The target is the pre-rRNA-processing protein TSR2 homolog from Chalcidoidea.

Target sequence: MSEKESDILNIIKRIFSNWTALKMAVEHGMGTKEQAYDFCIYVDKLLSMNEQLHTTDIAAELEDYMDLEFNTKLEDNSETQVAEEIQRFNNYLKLNDQQTWEEETAKLSPIQSWILPHSNVVAHSTLKTENNEMEVDADGWSVIRRKKNK

Starting nanobody, numbered sequentially: QVQLQESGGGLVQAGDSLRLSCAASGRRLLAPAMGWFRQAPGKEREFVAASGWETVYADSVKGRFTISRNNAKNTVYLQMNSLKPEDTAVYYCVAARHGWYSLLGSEDSYDYWGQGTQVTVSS

Backbone model:
Amino acid sequence: MSEKESDILNIIKRIFSNWTALKMAVEHGMGTKEQAYDFCIYVDKLLSMNEQLHTTDIAAELEDYMDLEFNTKLEDNSETQVAEEIQRFNNYLKLNDQQTWEEETAKLSPIQSWILPHSNVVAHSTLKTENNEMEVDADGWSVIRRKKNK
Amino acid sequence: QVQLQESGGGLVQAGDSLRLSCAASGRRLLAPAMGWFRQAPGKEREFVAASGWETVYADSVKGRFTISRNNAKNTVYLQMNSLKPEDTAVYYCVAARHGWYSLLGSEDSYDYWGQGTQVTVSS
């Protein structure tokens, strides 16, 4: 049984796929695209579990996640810009401002395919070489399993 | 860093209930997975329950134990009903900082461990 993804998760995926620091980290092998998807999920949960986040809280979590899970120090301050965009859309949802949501969503750069699950990308001949323990649900999207490093 | 402090353990009779609490202090955790493991005397540590993306229970406690949390306080609770002597163990609180783990039942998924609280169930 599939679940509908939240509206904010879809926005996070678009923003993250266009986030150069994250894309470069994945391209240089500091983490996998599945881990980048996990990162999107974490931010979605961060927003749903905390009612009163400041943009600086979100930025600090982005920086911490990149450091811990992608072994990447963010020296370009892009986590602040990414956090601002996420909070802006989150605020449109909290205020039930559907017109602004639609207008601003239309302005976002389209999602880049590198972040999409491998199993449904026919035009890419990329192997699932590090996909140990991936499971594919009925809708073709998979959940990556990994152990946390200390 | 993060310190986890368990409370609520004690000595009870079979059939009784107990509620364990675990509070995280130090570094603020915004979207953690939190849970419980236990270790009976002479046995290996085993998973009990976790709350993160989803709530997961070990088969041996399903229907008797309920995990819940208060996110504002970074606190997780374990309500243990219909206790059996086999539930006697040291109960350890655990937390994972980023919260996304498909392996919520694995010890390796957790960054932080409490010192444990003793639960003893007499027959």
């Amino acid at each position: 049984m599939s679940e509908k993804e939240s509206d904010i998760l879809n926005i996070i995926k678009r923003i993250f796929s266009n986030w150069t620091a994250l894309k470069m980290a994945v391209e240089h092998g500091m983490g996998t695209k599945e881990q980048a998807y996990d990162f999107c999920i974490y931010v979605d949960k961060l927003l749903s579990m905390n009612e009163q986040l400041h943009t600086t809280d979100i930025a600090a979590e982005l920086e911490d996640y990149m450091d811990l899970e992608f072994n990447t120090k963010l020296e370009d301050n892009s986590e602040t810009q990414v956090a601002e965009e996420i909070q802006r859309f989150n605020n449109y949802l909290k205020l039930n401002d559907q017109q602004t949501w639609e207008e601003e969503t239309a302005k976002l750069s389209p999602i880049q395919s590198w972040i999409l699950p491998h199993s449904n990308v026919v035009a890419h001949s990329t192997l699932k070489t590090e996909n140990n323990e991936m499971e594919v649900d009925a809708d073709g999207w998979s959940v990556i399993r990994r152990k946390k490093n200390k | 860093q993060v310190q986890l402090q368990e409370s609520g353990g004690g000595l009870v009779q079979a059939g009784d209930s107990l509620r364990l609490s675990c509070a995280a202090s130090g570094r603020r955790l915004l979207a953690p997975a939190m849970g419980w493991f236990r270790q009976a005397p002479g046995k290996e540590r085993e998973f009990v329950a976790a709350s993160g993306w989803e709530t997961v229970y070990a088969d041996s406690v399903k229907g008797r134990f309920t995990i819940s949390r208060n996110n504002a306080k970074n606190t997780v609770y374990l309500q243990m009903n219909s206790l059996k002597p086999e539930d006697t163990a040291v109960y350890y609180c655990v937390a994972a900082r980023h919260g996304w783990y498909s392996l919520l039942g694995s010890e390796d998924s957790y960054d932080y461990w409490g010192q444990g609280t003793q639960v003893t169930v007499s027959s």

All structures here are modeled, and every effect on binding is predicted rather than measured.

## Variant 1

Q: The starting nanobody is the first working design. Its CDR3 residue L103 rests against target R145. What does L to A at position 103 do?

A: Computed binding holds level, and the edit is not kept. Alanine makes no lasting contact, so the R145 contact seems dispensable.

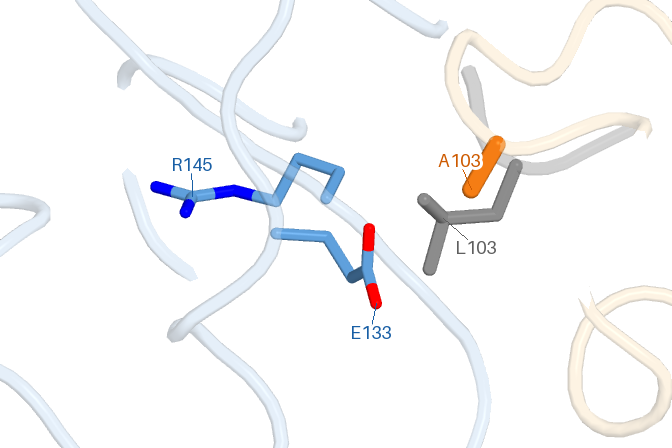
L to A at position 103 near R145, with the old side chain gray, the new one orange and target residues blue. In every panel, a dashed line is a polar contact in that particular model; the text counts only contacts that most of the models share.

## Variant 2

Q: In CDR3, W100 grazes target I41 and S109 grazes target K148. What follows from W to F at position 100 with S to G at position 109?

A: Predicted affinity increases, and this becomes the working design. The binder repositions, with F100 against target Y65 and E69 and G109 brushing R146. The smaller ring may fit more easily, but either edit could be responsible.

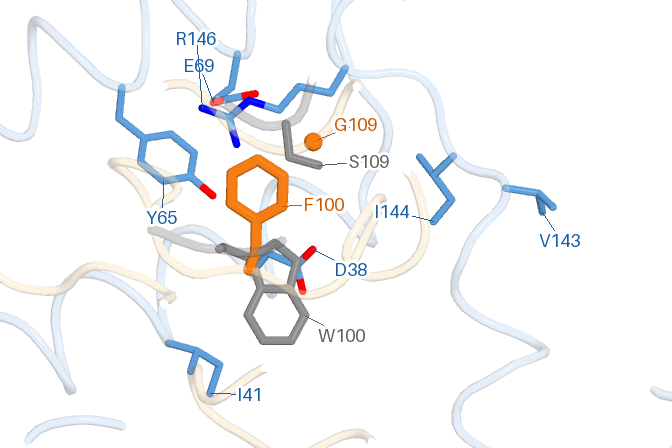
W to F at position 100 and S to G at position 109, with target I41, Y65, E69 and R146.

## Variant 3

Q: Binder F100 lies against target Y65 and E69. How does F to Y at position 100 fare?

A: Predicted affinity is about the same, so F100 stays. Tyrosine hydrogen-bonds to both residues and reaches target D38, but the pose moves and binder H98 loses its packing against D64. These changes may cancel.

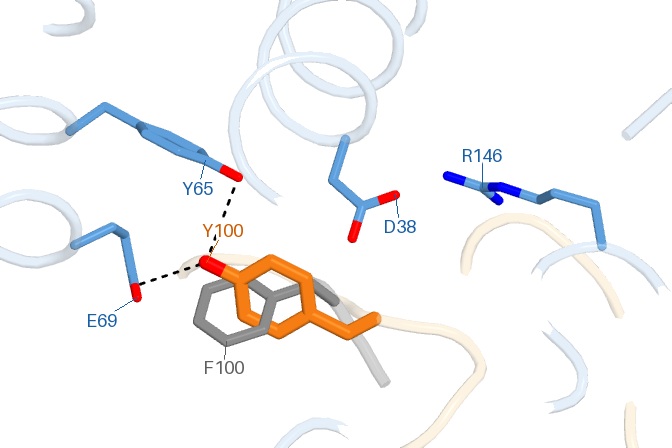
F to Y at position 100, with target D38, Y65 and E69.

## Variant 4

Q: In CDR3, R97 forms a salt bridge with target D64, while G109 skims target R146. What about R to S at position 97 and G to A at position 109?

A: Computed binding goes down, and both edits are dropped. In an altered pose, S97 only brushes target Y42, A109 has no stable partner, and binder Y101 meets target I41. The lost charge pair is a likely cause, though not isolated.

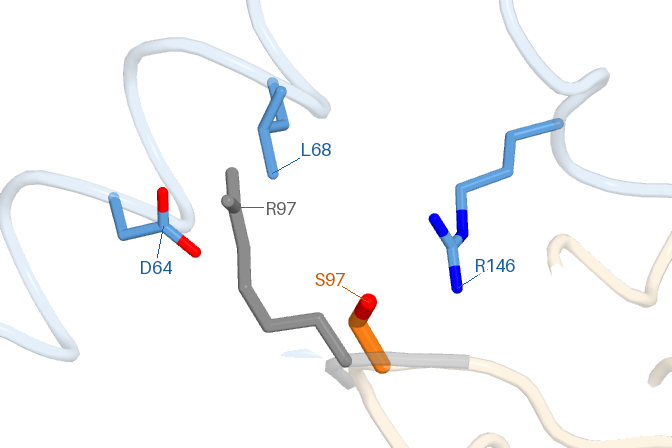
R to S at position 97, with target D64 and L68.

## Variant 5

Q: R28 in CDR1 hydrogen-bonds to target N50, and G109 still skims R146. What comes of R to L at position 28 with G to Q at position 109?

A: This is a far poorer predicted binder, with no reliable placement on the target, and it is set aside. Leucine's side chain cannot hydrogen-bond, and glutamine may restrict the loop; either could matter.

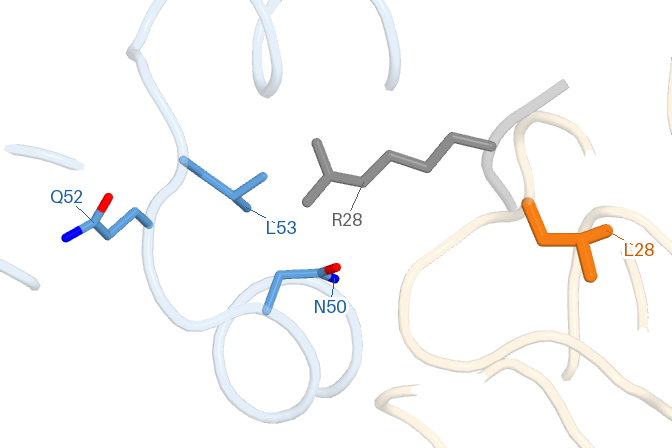
R to L at position 28, overlaid on the earlier pose near target N50.

## Variant 6

Q: In CDR3, H98 sits against target Y42, D64, Y65 and L68, hydrogen-bonding to D64 and E69. Binder Y101 grazes target W141. What do H to F at position 98 and Y to Q at position 101 do?

A: The result is a better predicted binder and the new working design. F98 nestles against Y42, Y65, L68 and E69, while Q101 has no steady partner. As the pose adjusts, binder R97 packs against D64 and adds a salt bridge to E61. A nonpolar ring plausibly suits this tyrosine and leucine patch, although the edits share the credit.

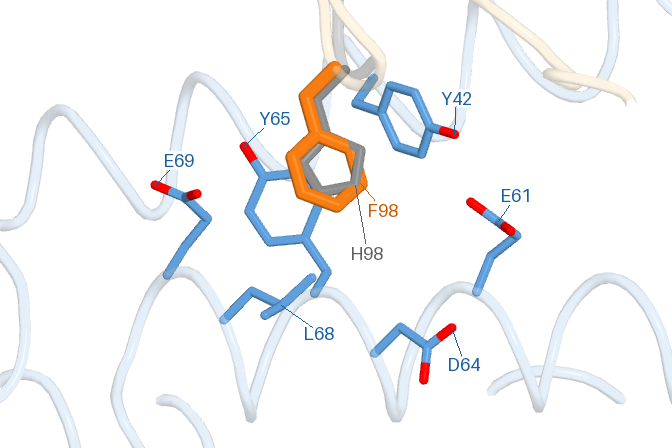
H to F at position 98, with target Y42, D64, Y65, L68 and E69.

## Variant 7

Q: Binder F100 now contacts target D38, Y65 and E69. What is the effect of F to V at position 100?

A: Computed binding goes up, and V100 joins the working design. Valine merely brushes D38. The binder resettles, its F98 gaining target D64 and its W53 losing target Y42. These contacts do not clearly explain the gain.

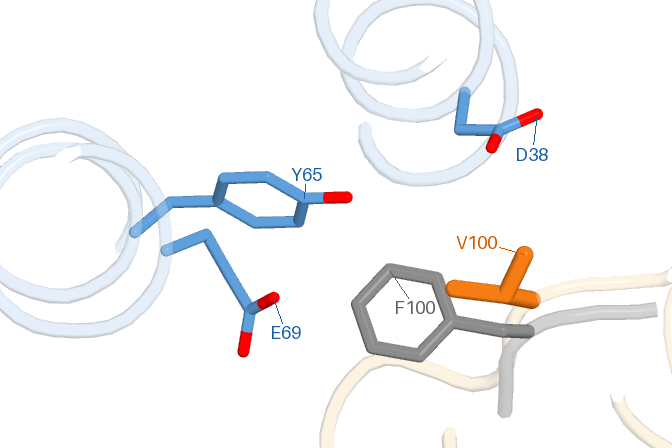
F to V at position 100, with target D38, Y65 and E69.

## Variant 8

Q: Neither S102 nor L103 in CDR3 now holds a target contact. What happens with S to Y at position 102 and L to N at position 103?

A: Predicted affinity decreases, so neither is kept. Y102 hydrogen-bonds to target D38 and meets I144 and R146, while N103 stays unengaged. The pose changes, bringing binder V100 against target D38, I41 and Y42. The added contacts leave the decline unexplained.

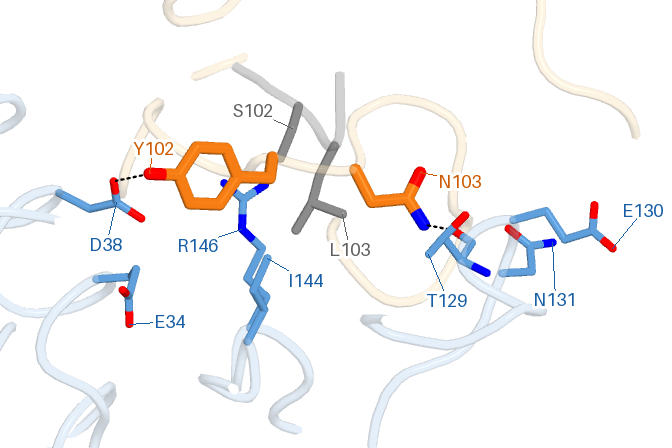
S to Y at position 102 and L to N at position 103, with target D38, I144 and R146.

## Variant 9

Q: W53 in CDR2 leans on target I41 and K45. How does W to P at position 53 turn out?

A: Computed binding goes down sharply, and W53 stays. Proline still touches I41 and makes a backbone hydrogen bond to K45, but probably cannot replace tryptophan's broad surface.

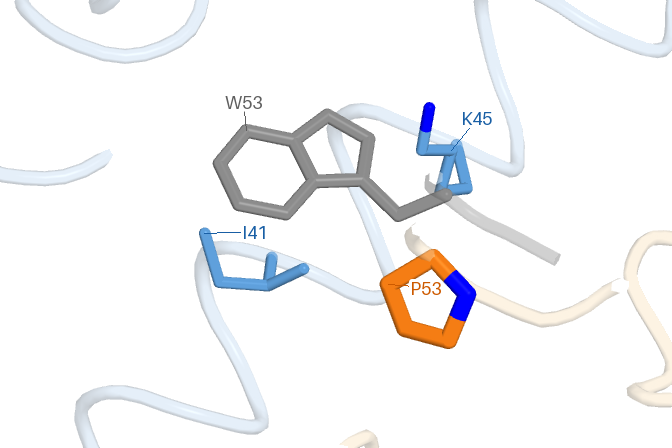
W to P at position 53, with target I41 and K45.

## Variant 10

Q: Binder R28 lightly touches target N50, and binder R97 pairs with target E61 and D64. What about R to S at position 28 plus R to T at position 97?

A: The variant is a much poorer predicted binder and is discarded. No dependable pose emerges. Threonine cannot form the salt bridges, a plausible cause, though the other edit may contribute.

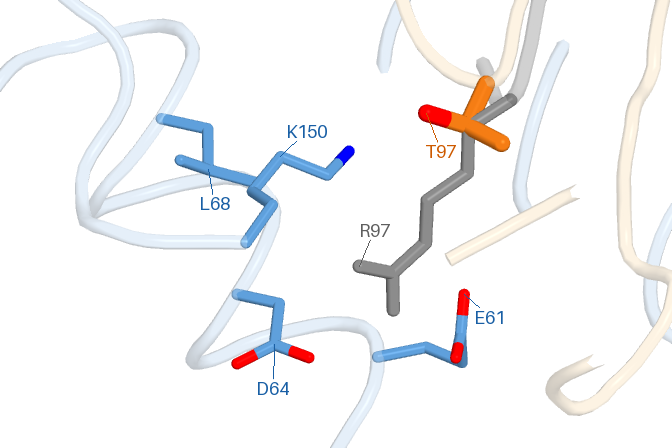
R to T at position 97, overlaid on the earlier pose near target E61 and D64.

## Variant 11

Q: With binder W53 against target I41 and K45, what does W to L at position 53 do?

A: Predicted affinity decreases steeply, so the working design stands. Leucine keeps K45 but loses I41, and in the shifted pose the backbone of binder A31 hydrogen-bonds to K45. Being hydrophobic seems insufficient here without tryptophan's size and shape.

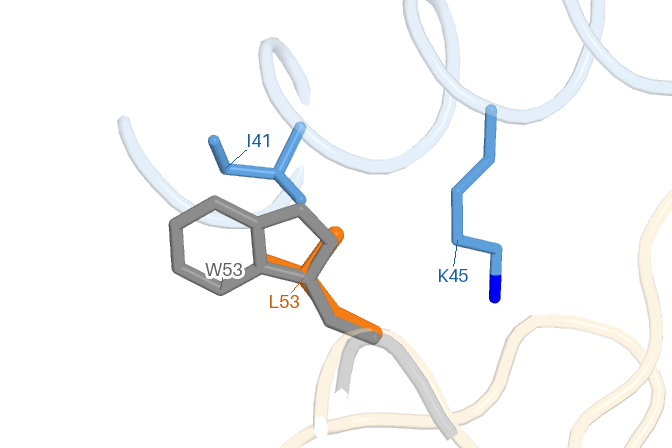
W to L at position 53, with target I41 and K45.

## Variant 12

Q: Binder V100 only brushes target D38. What follows from V to Y at position 100?

A: Computed binding is essentially unchanged, and valine remains. The binder moves, with tyrosine against target D38 and K148 and hydrogen-bonded to Y65 and E69. Those bonds may only repay the cost of displacing water.

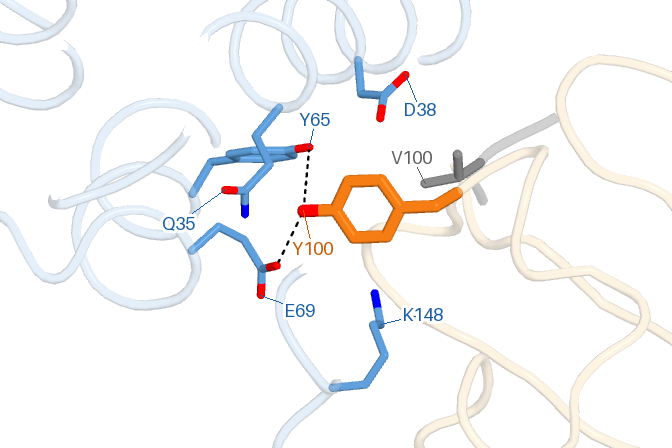
V to Y at position 100, with target D38, Y65, E69 and K148.

## Variant 13

Q: L30 in CDR1 touches target L46 and E61, its backbone hydrogen-bonded to N50. Binder R97 bridges to E61 and D64. How do L to F at position 30 and R to D at position 97 fare?

A: Computed binding goes far down, no trustworthy pose is found, and neither edit is kept. Aspartate may repel the acidic patch, and phenylalanine may crowd its site.

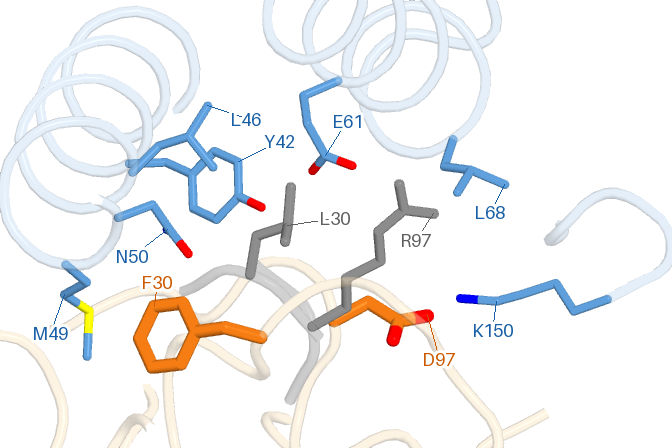
L to F at position 30 and R to D at position 97, overlaid on the earlier pose near target L46, N50 and E61.

## Variant 14

Q: A31 in CDR1 tucks against target Y42, K45 and L46, while binder V100 grazes target D38. What comes of A to L at position 31 with V to Y at position 100?

A: This much poorer predicted binder cannot be placed reliably and is dropped. Since the tyrosine edit alone is neutral, suspicion falls on L31, probably too bulky for alanine's niche.

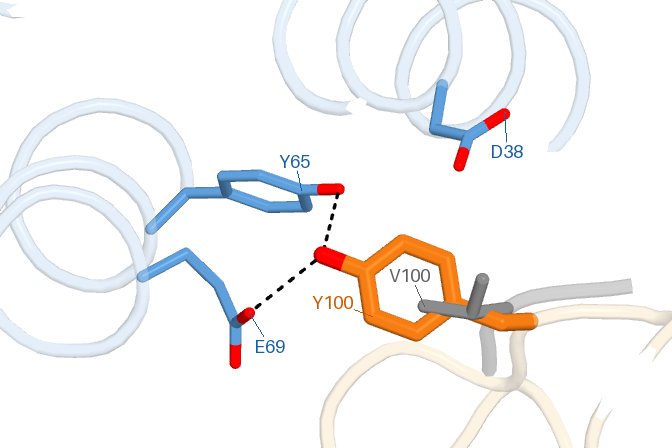
V to Y at position 100, with target D38, Y65 and E69.

## Variant 15

Q: Binder W53 still covers target I41 and K45. What is the effect of W to E at position 53?

A: Predicted affinity decreases greatly, with no credible pose, and W53 stays. Glutamate could in principle pair with K45, but that apparently cannot replace the large ring.

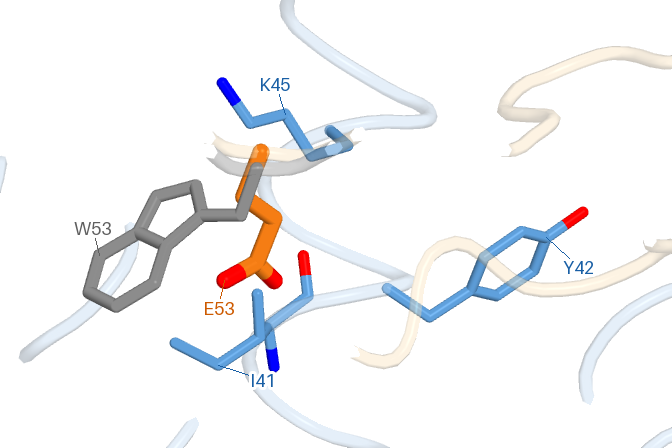
W to E at position 53, overlaid on the earlier pose near target I41 and K45.

## Variant 16

Q: Binder L30 contacts target L46, N50 and E61, and binder W53 contacts I41 and K45. What happens with L to F at position 30 and W to G at position 53?

A: Computed binding goes down heavily, the placement is uncertain, and both edits are left behind. Losing tryptophan may be enough, given its other replacements, so the effect of F30 remains unknown.

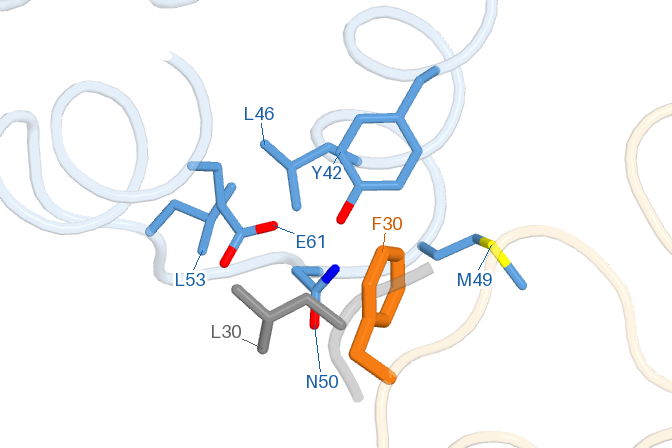
L to F at position 30, overlaid on the earlier pose near target L46, N50 and E61.

## What the predictions favor

The best design is variant 7, carrying F98, V100, Q101 and G109. It is a far better predicted binder than the start, with a confidently modeled interface.

Final sequence: QVQLQESGGGLVQAGDSLRLSCAASGRRLLAPAMGWFRQAPGKEREFVAASGWETVYADSVKGRFTISRNNAKNTVYLQMNSLKPEDTAVYYCVAARFGVQSLLGSEDGYDYWGQGTQVTVSS

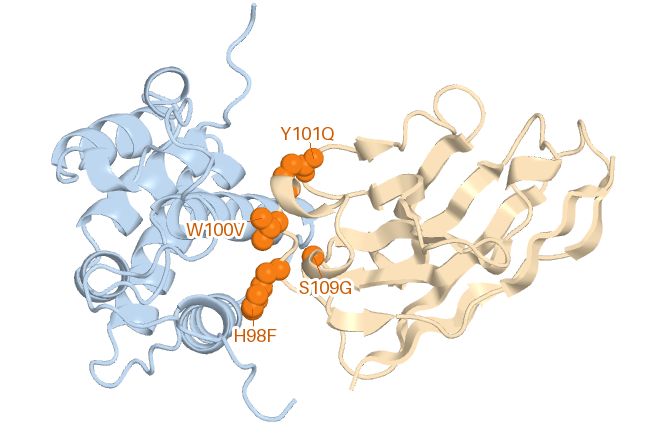
The final complex, with the target pale blue, the binder pale orange and the changed side chains as orange spheres.

The predictions favor nonpolar packing on the target's helices beside a positive charge. Binder F98 supplies a ring for target Y42, Y65 and L68, and R97 pairs with acidic E61 and D64, though neither position is edited alone. Binder W53 supplies a broad aromatic face for I41 and K45. Small A31 fits against Y42, K45 and L46, while L30 covers L46 and bonds to N50 through its backbone. Framework N71, untested, rests on target M49.

At binder position 100, valine suffices, and tyrosine's extra hydrogen bonds bring no predicted gain. The predictions argue against replacing W53, enlarging A31, removing the positive charge at position 97, or adding contacts for their own sake.